# Reading a minibinder's interface with an exonuclease, swap by swap

The target is a 3'-5' exonuclease from the bacterial family Desulfovibrionaceae, possibly a single domain of the full protein. The site is made mostly of loops, which mix positively charged, polar and hydrophobic side chains.

Target sequence: MTTDSLDIPQQYLRAFTKEEINEMPLRHYEGEVVVVRSKSDLEQALEGMRDSSLLGFDTETRPVFKKGKKPGPPSLLQLATADCAYVFQLGVLPLDKGVCDILANRRILKTGVAVRDDILGLQKHSRFKPSGFVDLSDITAKYNLQTHGLRNMAANLLGFRISKSAQCSNWAKDKLTRQQVLYAATDAWISRELYLALEELGLT

Starting minibinder, 75 residues: MTKRYEQGNFVFIKIVDEKTGDQKLAIYDLEGDLYGIGPYGPEILTAQLLENIDDPELREAVRQVLEQIEAEDNQ

Modelled complex:
């Protein structure tokens, strides 16, 4: 298959400038969010994801600024269904086997941007054999779409911009702020929405 | 593209990704040992970034470099 045989609208074949993106409307996830901190929250999340075949995926890690120190394992795992974004606080409730089973299930797609490092980070929390992951960067590279990174992909494929304001915050704190929860939920939501947009174009 | 800054006992390298426009700031000591590298930009809240820096000497150096970069970007 080549891009010459696909009916890809020309707007997706060029890069948007930073100025063009900055003029787009700002959006964030507006649906239900469950911050998973307890066994009860976990049971709710597993139930809510039971019938999903496509999940938006992301992680967040506290940055480290110390000589010779590497960042620790991710503090957050986010999984988004059509109806809800689940934000797992891994320092509060350890990565559960039920969630690892989802991450290992080839029939449940987990889609995100540049997911390799996220997966390796999660494997520091628990051993699982990842399966069913779809890296949106692989799709955009395959079809020569001139968009790179989650923010640029949202602008190019969905027509809006999303915030980076909380990107470098302390994700390891016990109580996340509303802004942190919204940021984390939005990234997972967008990862799912981007996959759907690419699927609509016939590129998945 | 890169640009070098020095503040206190630290060296900062601003790196701009030509494809995305994303900016990163890499931090080294004067002997060249890496302390960290991470995203930077006008959309990232400086106060939140600084909360992750426990060393007060480094935190102040980062604050001053970010202030200098912002001043240069507004010229």
């Amino acid at each position: 298959m080549t891009t010459d045989s696909l009916d890809i609208p020309q707007q997706y074949l060029r890069a948007f400038t930073k100025e063009e993106i900055n003029e787009m409307p700002l959006r964030h996830y507006e649906g239900e969010v469950v911050v998973v901190r307890s066994k009860s929250d976990l049971e709710q999340a597993l139930e809510g994801m039971r019938d999903s075949s496509l999940l938006g995926f992301d992680t967040e890690t506290r940055p480290v600024f110390k000589k010779g120190k590497k960042p620790g394992p991710p503090s957050l795992l986010q999984l988004a269904t059509a109806d809800c974004a689940y934000v797992f606080q891994l320092g509060v409730l350890p990565l559960d086997k039920g969630v690892c089973d989802i991450l290992a299930n080839r029939r449940i797609l987990k889609t995100g941007v540049a997911v390799r490092d996220d997966i390796l980070g999660l494997q520091k929390h628990s051993r699982f054999k990842p399966s069913g992951f779809v890296d949106l960067s692989d799709i955009t590279a395959k079809y020569n779409l001139q968009t790179h990174g989650l923010r640029n992909m949202a602008a190019n494929l969905l027509g809006f911009r999303i915030s980076k304001s909380a990107q470098c915050s302390n994700w390891a704190k016990d109580k996340l702020t509303r802004q942190q929860v919204l940021y984390a939920a939005t990234d997972a939501w967008i990862s799912r929405e981007l996959y759907l947009a690419l699927e609509e174009l016939g590129l998945t | 593209m890169t640009k070098r800054y020095e503040q206190g006992n630290f060296v900062f390298i601003k790196i701009v990704d030509e494809k995305t426009g994303d900016q990163k700031l890499a931090i080294y000591d004067l002997e060249g040992d890496l302390y960290g590298i991470g995203p930077y930009g006008p959309e990232i809240l400086t106060a939140q970034l600084l909360e992750n820096i426990d060393d007060p000497e480094l935190r102040e150096a980062v604050r001053q470099v970010l202030e200098q970069i912002e001043a240069e970007d507004n010229q």

Every structure and binding effect here is predicted in silico, and none is measured. Each candidate makes one or more swaps in the incumbent, the best design so far, and is compared with it.

## 1. Ile27 to Leu, Glu43 to Asp, Ile44 to Val

The binder's Ile27 rests against target Phe65. In a binder loop, Glu43 shares a backbone hydrogen bond with target Ser165, and Ile44 touches target Cys168.

The candidate underperforms the start by a wide margin and has no reliable predicted placement. Even conservative swaps change shape and reach, though none of these can be blamed individually.

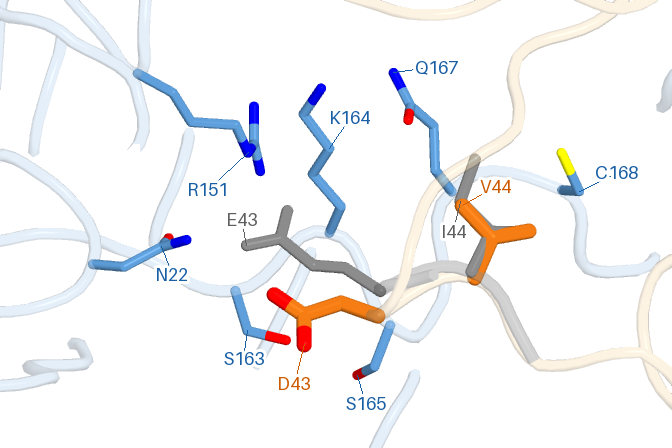
Glu43 to Asp and Ile44 to Val near target Ser165 and Cys168, with old side chains gray, new ones orange and target residues blue. Dashes in these pictures mark polar contacts in a single prediction; the text counts only contacts that most of the models share.

## 2. Leu34 to Tyr

Leu34, in a binder loop, only grazes target Lys67 and Gly68.

Tyrosine outperforms it in silico and is carried forward. The new ring merely brushes the same residues and target Lys66. Elsewhere, binder Asp22 gains a hydrogen bond to target Gln167, while binder Lys19 and Thr20 leave target His148. These contacts offer no clear explanation for the gain.

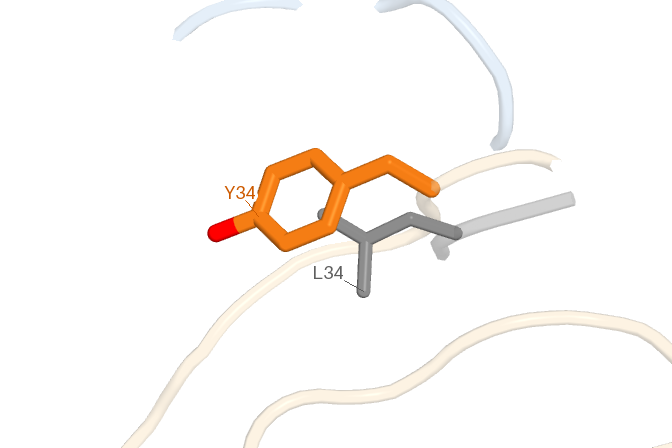
Leu34 to Tyr, with no target residue near enough to draw.

## 3. Ile37 to Phe

On the binder's fourth strand, Ile37 lightly touches target Val64 and Phe65.

This swap underperforms the incumbent. Phe37 makes only faint contact with target Phe65, so the ring may add bulk without useful packing, while giving up a branched side chain well suited to strands.

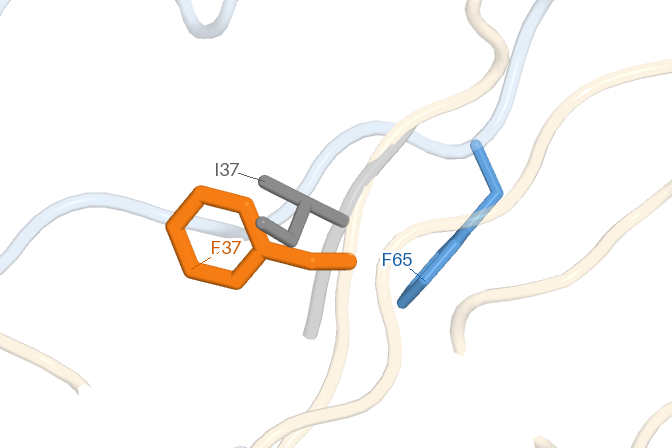
Ile37 to Phe beside target Phe65.

## 4. Asp29 to Glu

Asp29, on the binder's third strand, forms a salt bridge with target Lys67.

With glutamate, the design underperforms heavily and finds no convincing position on the target. Since the charge is unchanged, the extra length is the likely problem.

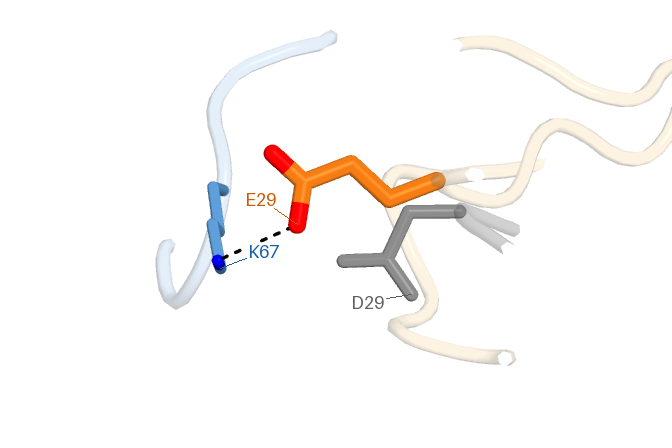
Asp29 to Glu beside target Lys67.

## 5. Ile27 to Gly, Gln48 to Tyr, Ile53 to Arg

Both binder isoleucines press against target Phe65, while Gln48, in the binder's first helix, meets target Ser169.

The trio underperforms by far, leaving the complex uncertain. Stripping hydrophobic cover from Phe65 is a plausible cause, but the tyrosine could also contribute.

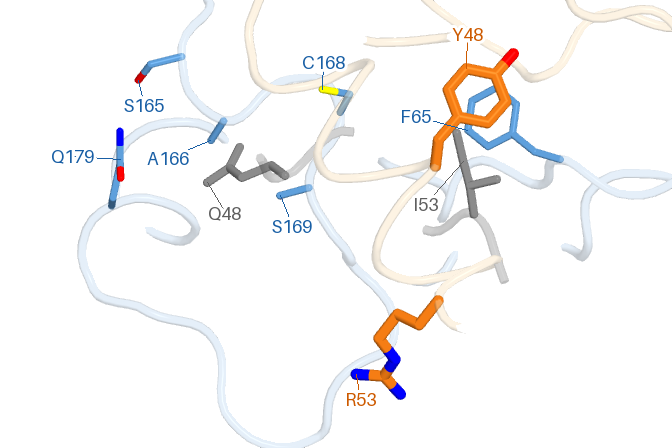
Gln48 to Tyr and Ile53 to Arg, laid onto the earlier design's pose, near target Phe65 and Ser169.

## 6. Gln48 to Glu

This swap puts a negative charge on the binder side chain that lies against target Ser169.

The result is about level with the incumbent, which stays. Glu48 only skims target Cys168 and Ser169, suggesting that the glutamine's contact is worth little.

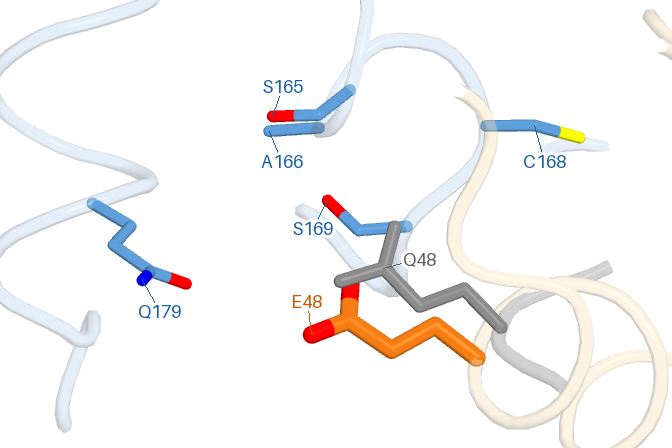
Gln48 to Glu near target Cys168, Ser169 and Gln179.

## 7. Thr20 to Tyr

The binder's loop residue Thr20 sits just within reach of target Gly149 and Leu150.

In silico, the candidate roughly ties and is set aside. Tyr20 settles against target Leu150 and Gln167, but binder Asp22 loses its hydrogen bond to Gln167, so gain and loss may cancel.

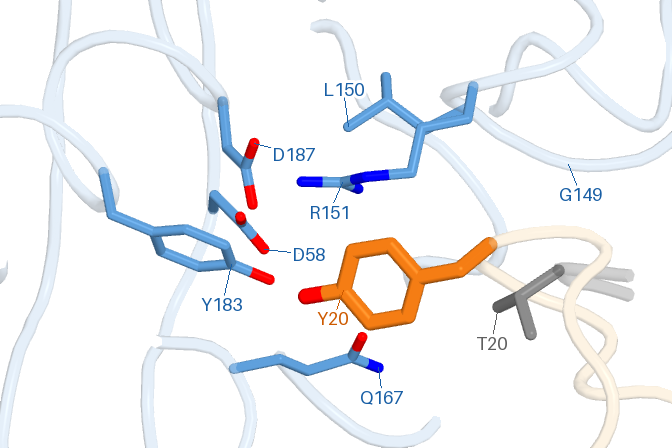
Thr20 to Tyr near target Gly149, Leu150 and Gln167.

## 8. Lys19 to Tyr, Pro42 to Gly, Ile53 to Lys

All three positions lie in binder loops. Lys19 touches target Ala114, Pro42 has no lasting target contact, and Ile53 leans on target Phe65.

The combination greatly underperforms, with no trustworthy binding mode. As in candidate 5, a charge replaces a hydrophobic partner of Phe65, which may be costly, although the other swaps cloud that reading.

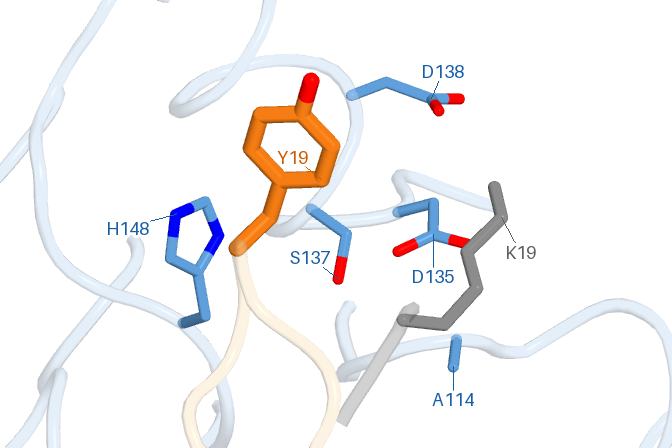
Lys19 to Tyr, laid onto the earlier design's pose, near target Ala114 and His148.

## 9. Gln48 to Met

Binder Gln48, still resting on target Ser169, trades its amide for a nonpolar side chain of similar length.

This candidate outperforms the incumbent and takes its place. Met48 keeps the Ser169 contact and reaches target Gln180, although binder Leu49 loses its packing against target Cys168. Methionine favors helices and is easier to bury than glutamine or glutamate, which may explain its advantage.

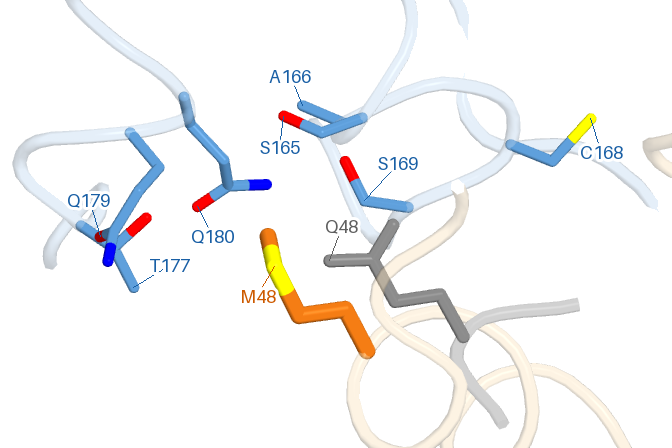
Gln48 to Met near target Ser169, Gln179 and Gln180.

## 10. Lys19 to Glu, Gly21 to Asp, Lys24 to Phe

In the incumbent's model, binder Lys19 now forms salt bridges with target Asp58 and Asp118. Binder Gly21 brushes the target loop around His148, and binder Lys24 grazes target Gln167.

Performance is essentially unchanged, and the swaps are dropped. Glu19 lies against target His148, Asp21 just reaches target Lys18, and Phe24 finds no steady partner. The lost salt bridges appear dispensable, perhaps because this region can settle in several ways.

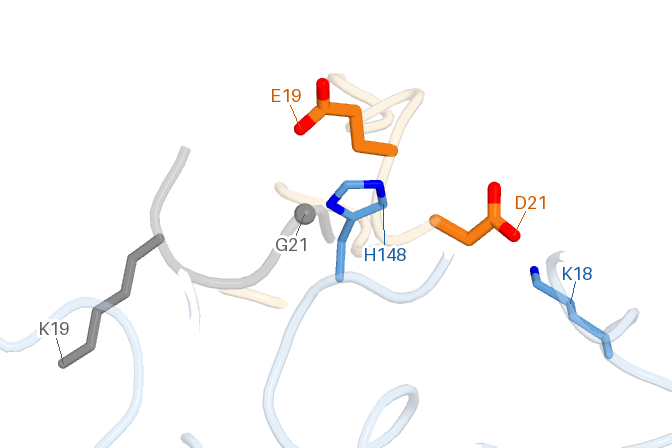
Lys19 to Glu and Gly21 to Asp near target Lys18 and His148, with the old binder laid onto the new pose.

## 11. Ile27 to Val, Glu43 to Arg, Leu58 to Ile

Binder Ile27 and Leu58, the latter in the second helix, both contact target Phe65. Binder Glu43 now forms a salt bridge with target Lys164.

The design underperforms sharply and cannot be placed with confidence. Looser packing around Phe65, repulsion between the arginine and Lys164, or both could be responsible.

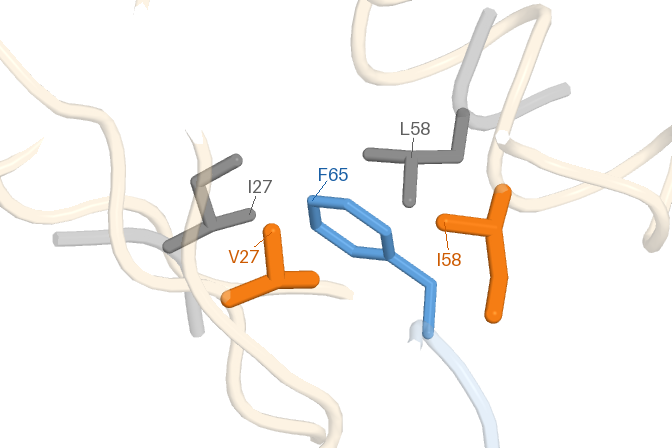
Ile27 to Val and Leu58 to Ile around target Phe65.

## 12. Leu45 to Ser

Leu45, in a binder loop, lies against target Ser165 and shares a backbone hydrogen bond with it.

Serine performs about as well, so the incumbent stands. The packing disappears but the hydrogen bond survives, and binder Glu43 and Leu49 gain backbone bonds to target Ser165 and Cys168, respectively. The leucine side chain seems optional here.

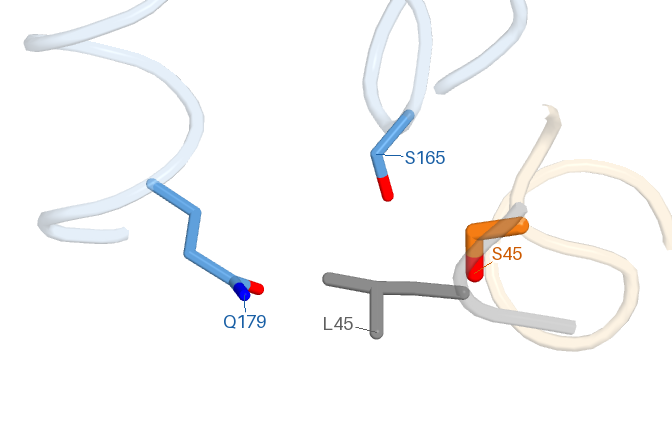
Leu45 to Ser near target Ser165 and Gln179.

## 13. Tyr35 to Asn

From the binder's fourth strand, Tyr35 lies along target Lys66 and Lys67, and its backbone hydrogen-bonds to that of Lys66.

Asparagine underperforms severely. It keeps only the Lys67 contact, and a new salt bridge from binder Glu31 to that lysine does not compensate. The aromatic ring probably supports the lysines' hydrocarbon stems and helps keep the backbones paired.

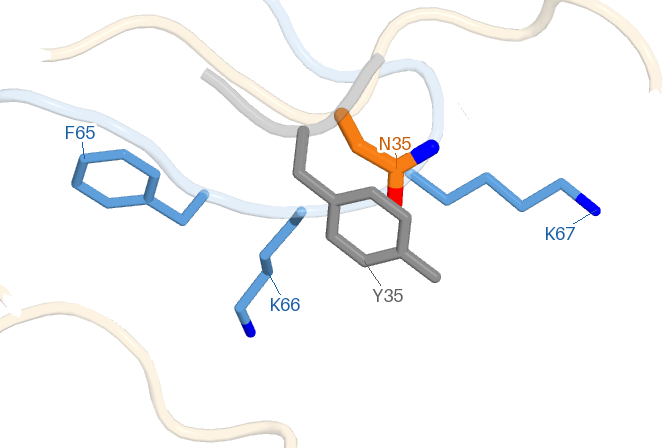
Tyr35 to Asn beside target Phe65, Lys66 and Lys67.

## 14. Asn52 to Leu

Asn52, in the binder's first helix, hydrogen-bonds to target Arg62 and the backbone of Cys168, and touches target Pro63, Phe65 and Asn170.

The outcome is a near tie, leaving the incumbent in place. Leu52 gives up the hydrogen bonds but nestles among target Pro63, Phe65, Cys168, Ser169 and Asn170. Broader packing plausibly offsets the polar loss.

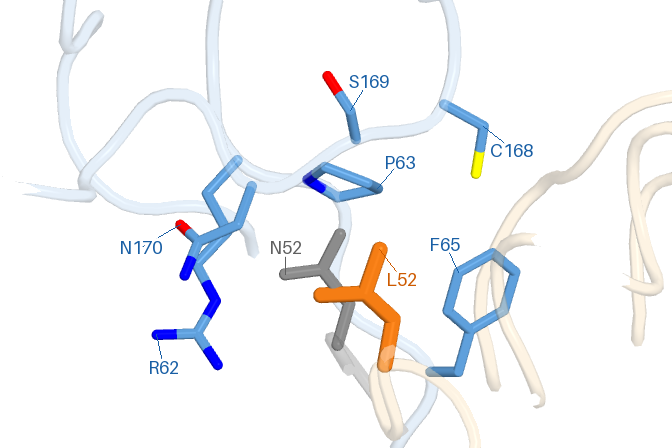
Asn52 to Leu among target Arg62, Pro63, Phe65 and Cys168.

## 15. Tyr40 to Phe, Leu45 to Ser, Asn52 to Leu

Binder loop residue Tyr40 is linked to target Lys164 by a hydrogen bond involving the backbone. As before, binder Leu45 meets target Ser165, and binder Asn52 spans the target loops bearing Phe65 and Cys168.

Together the swaps far outperform the incumbent in silico, and all are kept. Phe40 has no persistent target contact, Ser45 retains its backbone bond, and Leu52 fits against both loops, now including target Arg62. Because the last two swaps each tie alone, the gain may come from Phe40 or from the combination. Phe40 is never tested alone, and the contacts do not settle the matter.

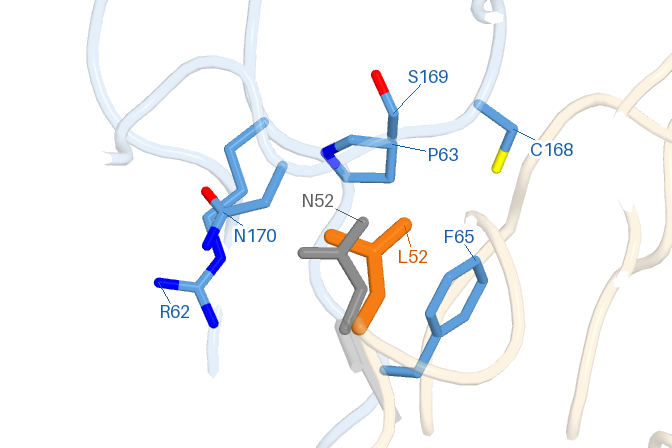
Asn52 to Leu with target Arg62, Phe65, Cys168 and Asn170.

## 16. Tyr34 to Phe, Tyr35 to Glu, Ser45 to Lys

Binder Tyr34 skims the target loop from Lys66 to Gly68, and Tyr35 rests on both its lysines. Binder Ser45 pairs with the backbone of target Ser165.

The candidate underperforms by a large margin, and no dependable complex emerges. Losing the Tyr35 ring is the likeliest cause given candidate 13, though the other swaps may add to it.

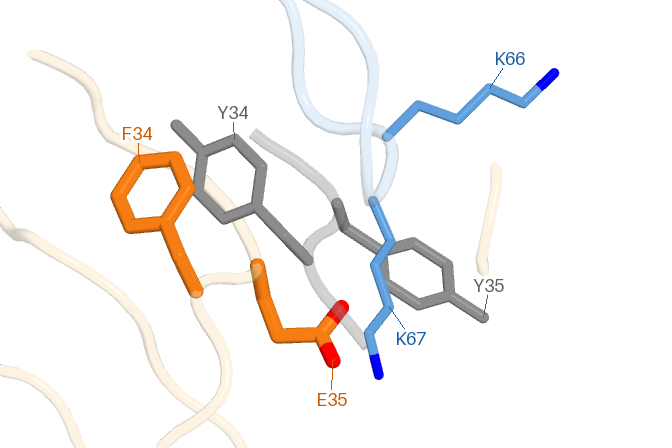
Tyr35 to Glu and Tyr34 to Phe near target Lys66 and Lys67.

## What this target wants from a binder

The best design is candidate 15, which far outperforms the start in silico and has a confidently predicted interface. It carries Leu34 to Tyr, Tyr40 to Phe, Leu45 to Ser, Gln48 to Met and Asn52 to Leu.

Final sequence: MTKRYEQGNFVFIKIVDEKTGDQKLAIYDLEGDYYGIGPFGPEISTAMLLELIDDPELREAVRQVLEQIEAEDNQ

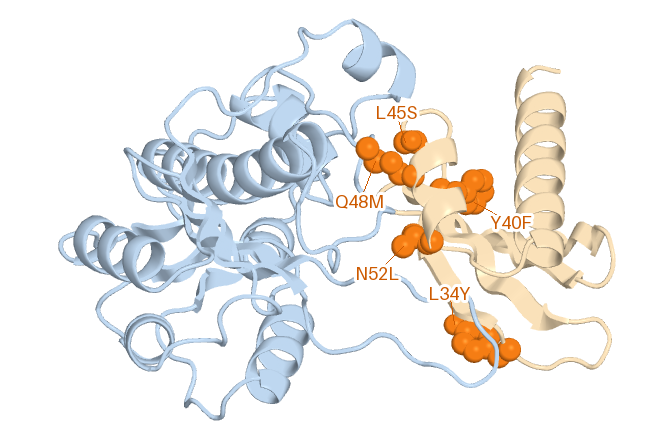
The final complex, with the target pale blue, the binder pale orange and side chains that differ from the start as orange spheres.

The predictions favor a hydrophobic cradle for target Phe65, built from binder Ile27, Leu52, Ile53 and Leu58, with binder Tyr35 lying along target Lys66 and Lys67. Against the target loop from Lys164 to Asn170, they favor backbone hydrogen bonds from binder positions 43, 45 and 49, plus a flexible, nonpolar methionine at 48. Binder Tyr34 is also preferred, as is Phe40 together with Ser45 and Leu52, for less clear reasons.

The binder region around positions 19 to 24 looks comparatively tolerant. Elsewhere on the binder, the predictions argue against removing the ring at 35, putting phenylalanine at 37, or lengthening Asp29, even though its salt bridge is absent from the final model. Reshaping or charging the cradle around target Phe65 also looks risky, although that evidence comes only from combined swaps.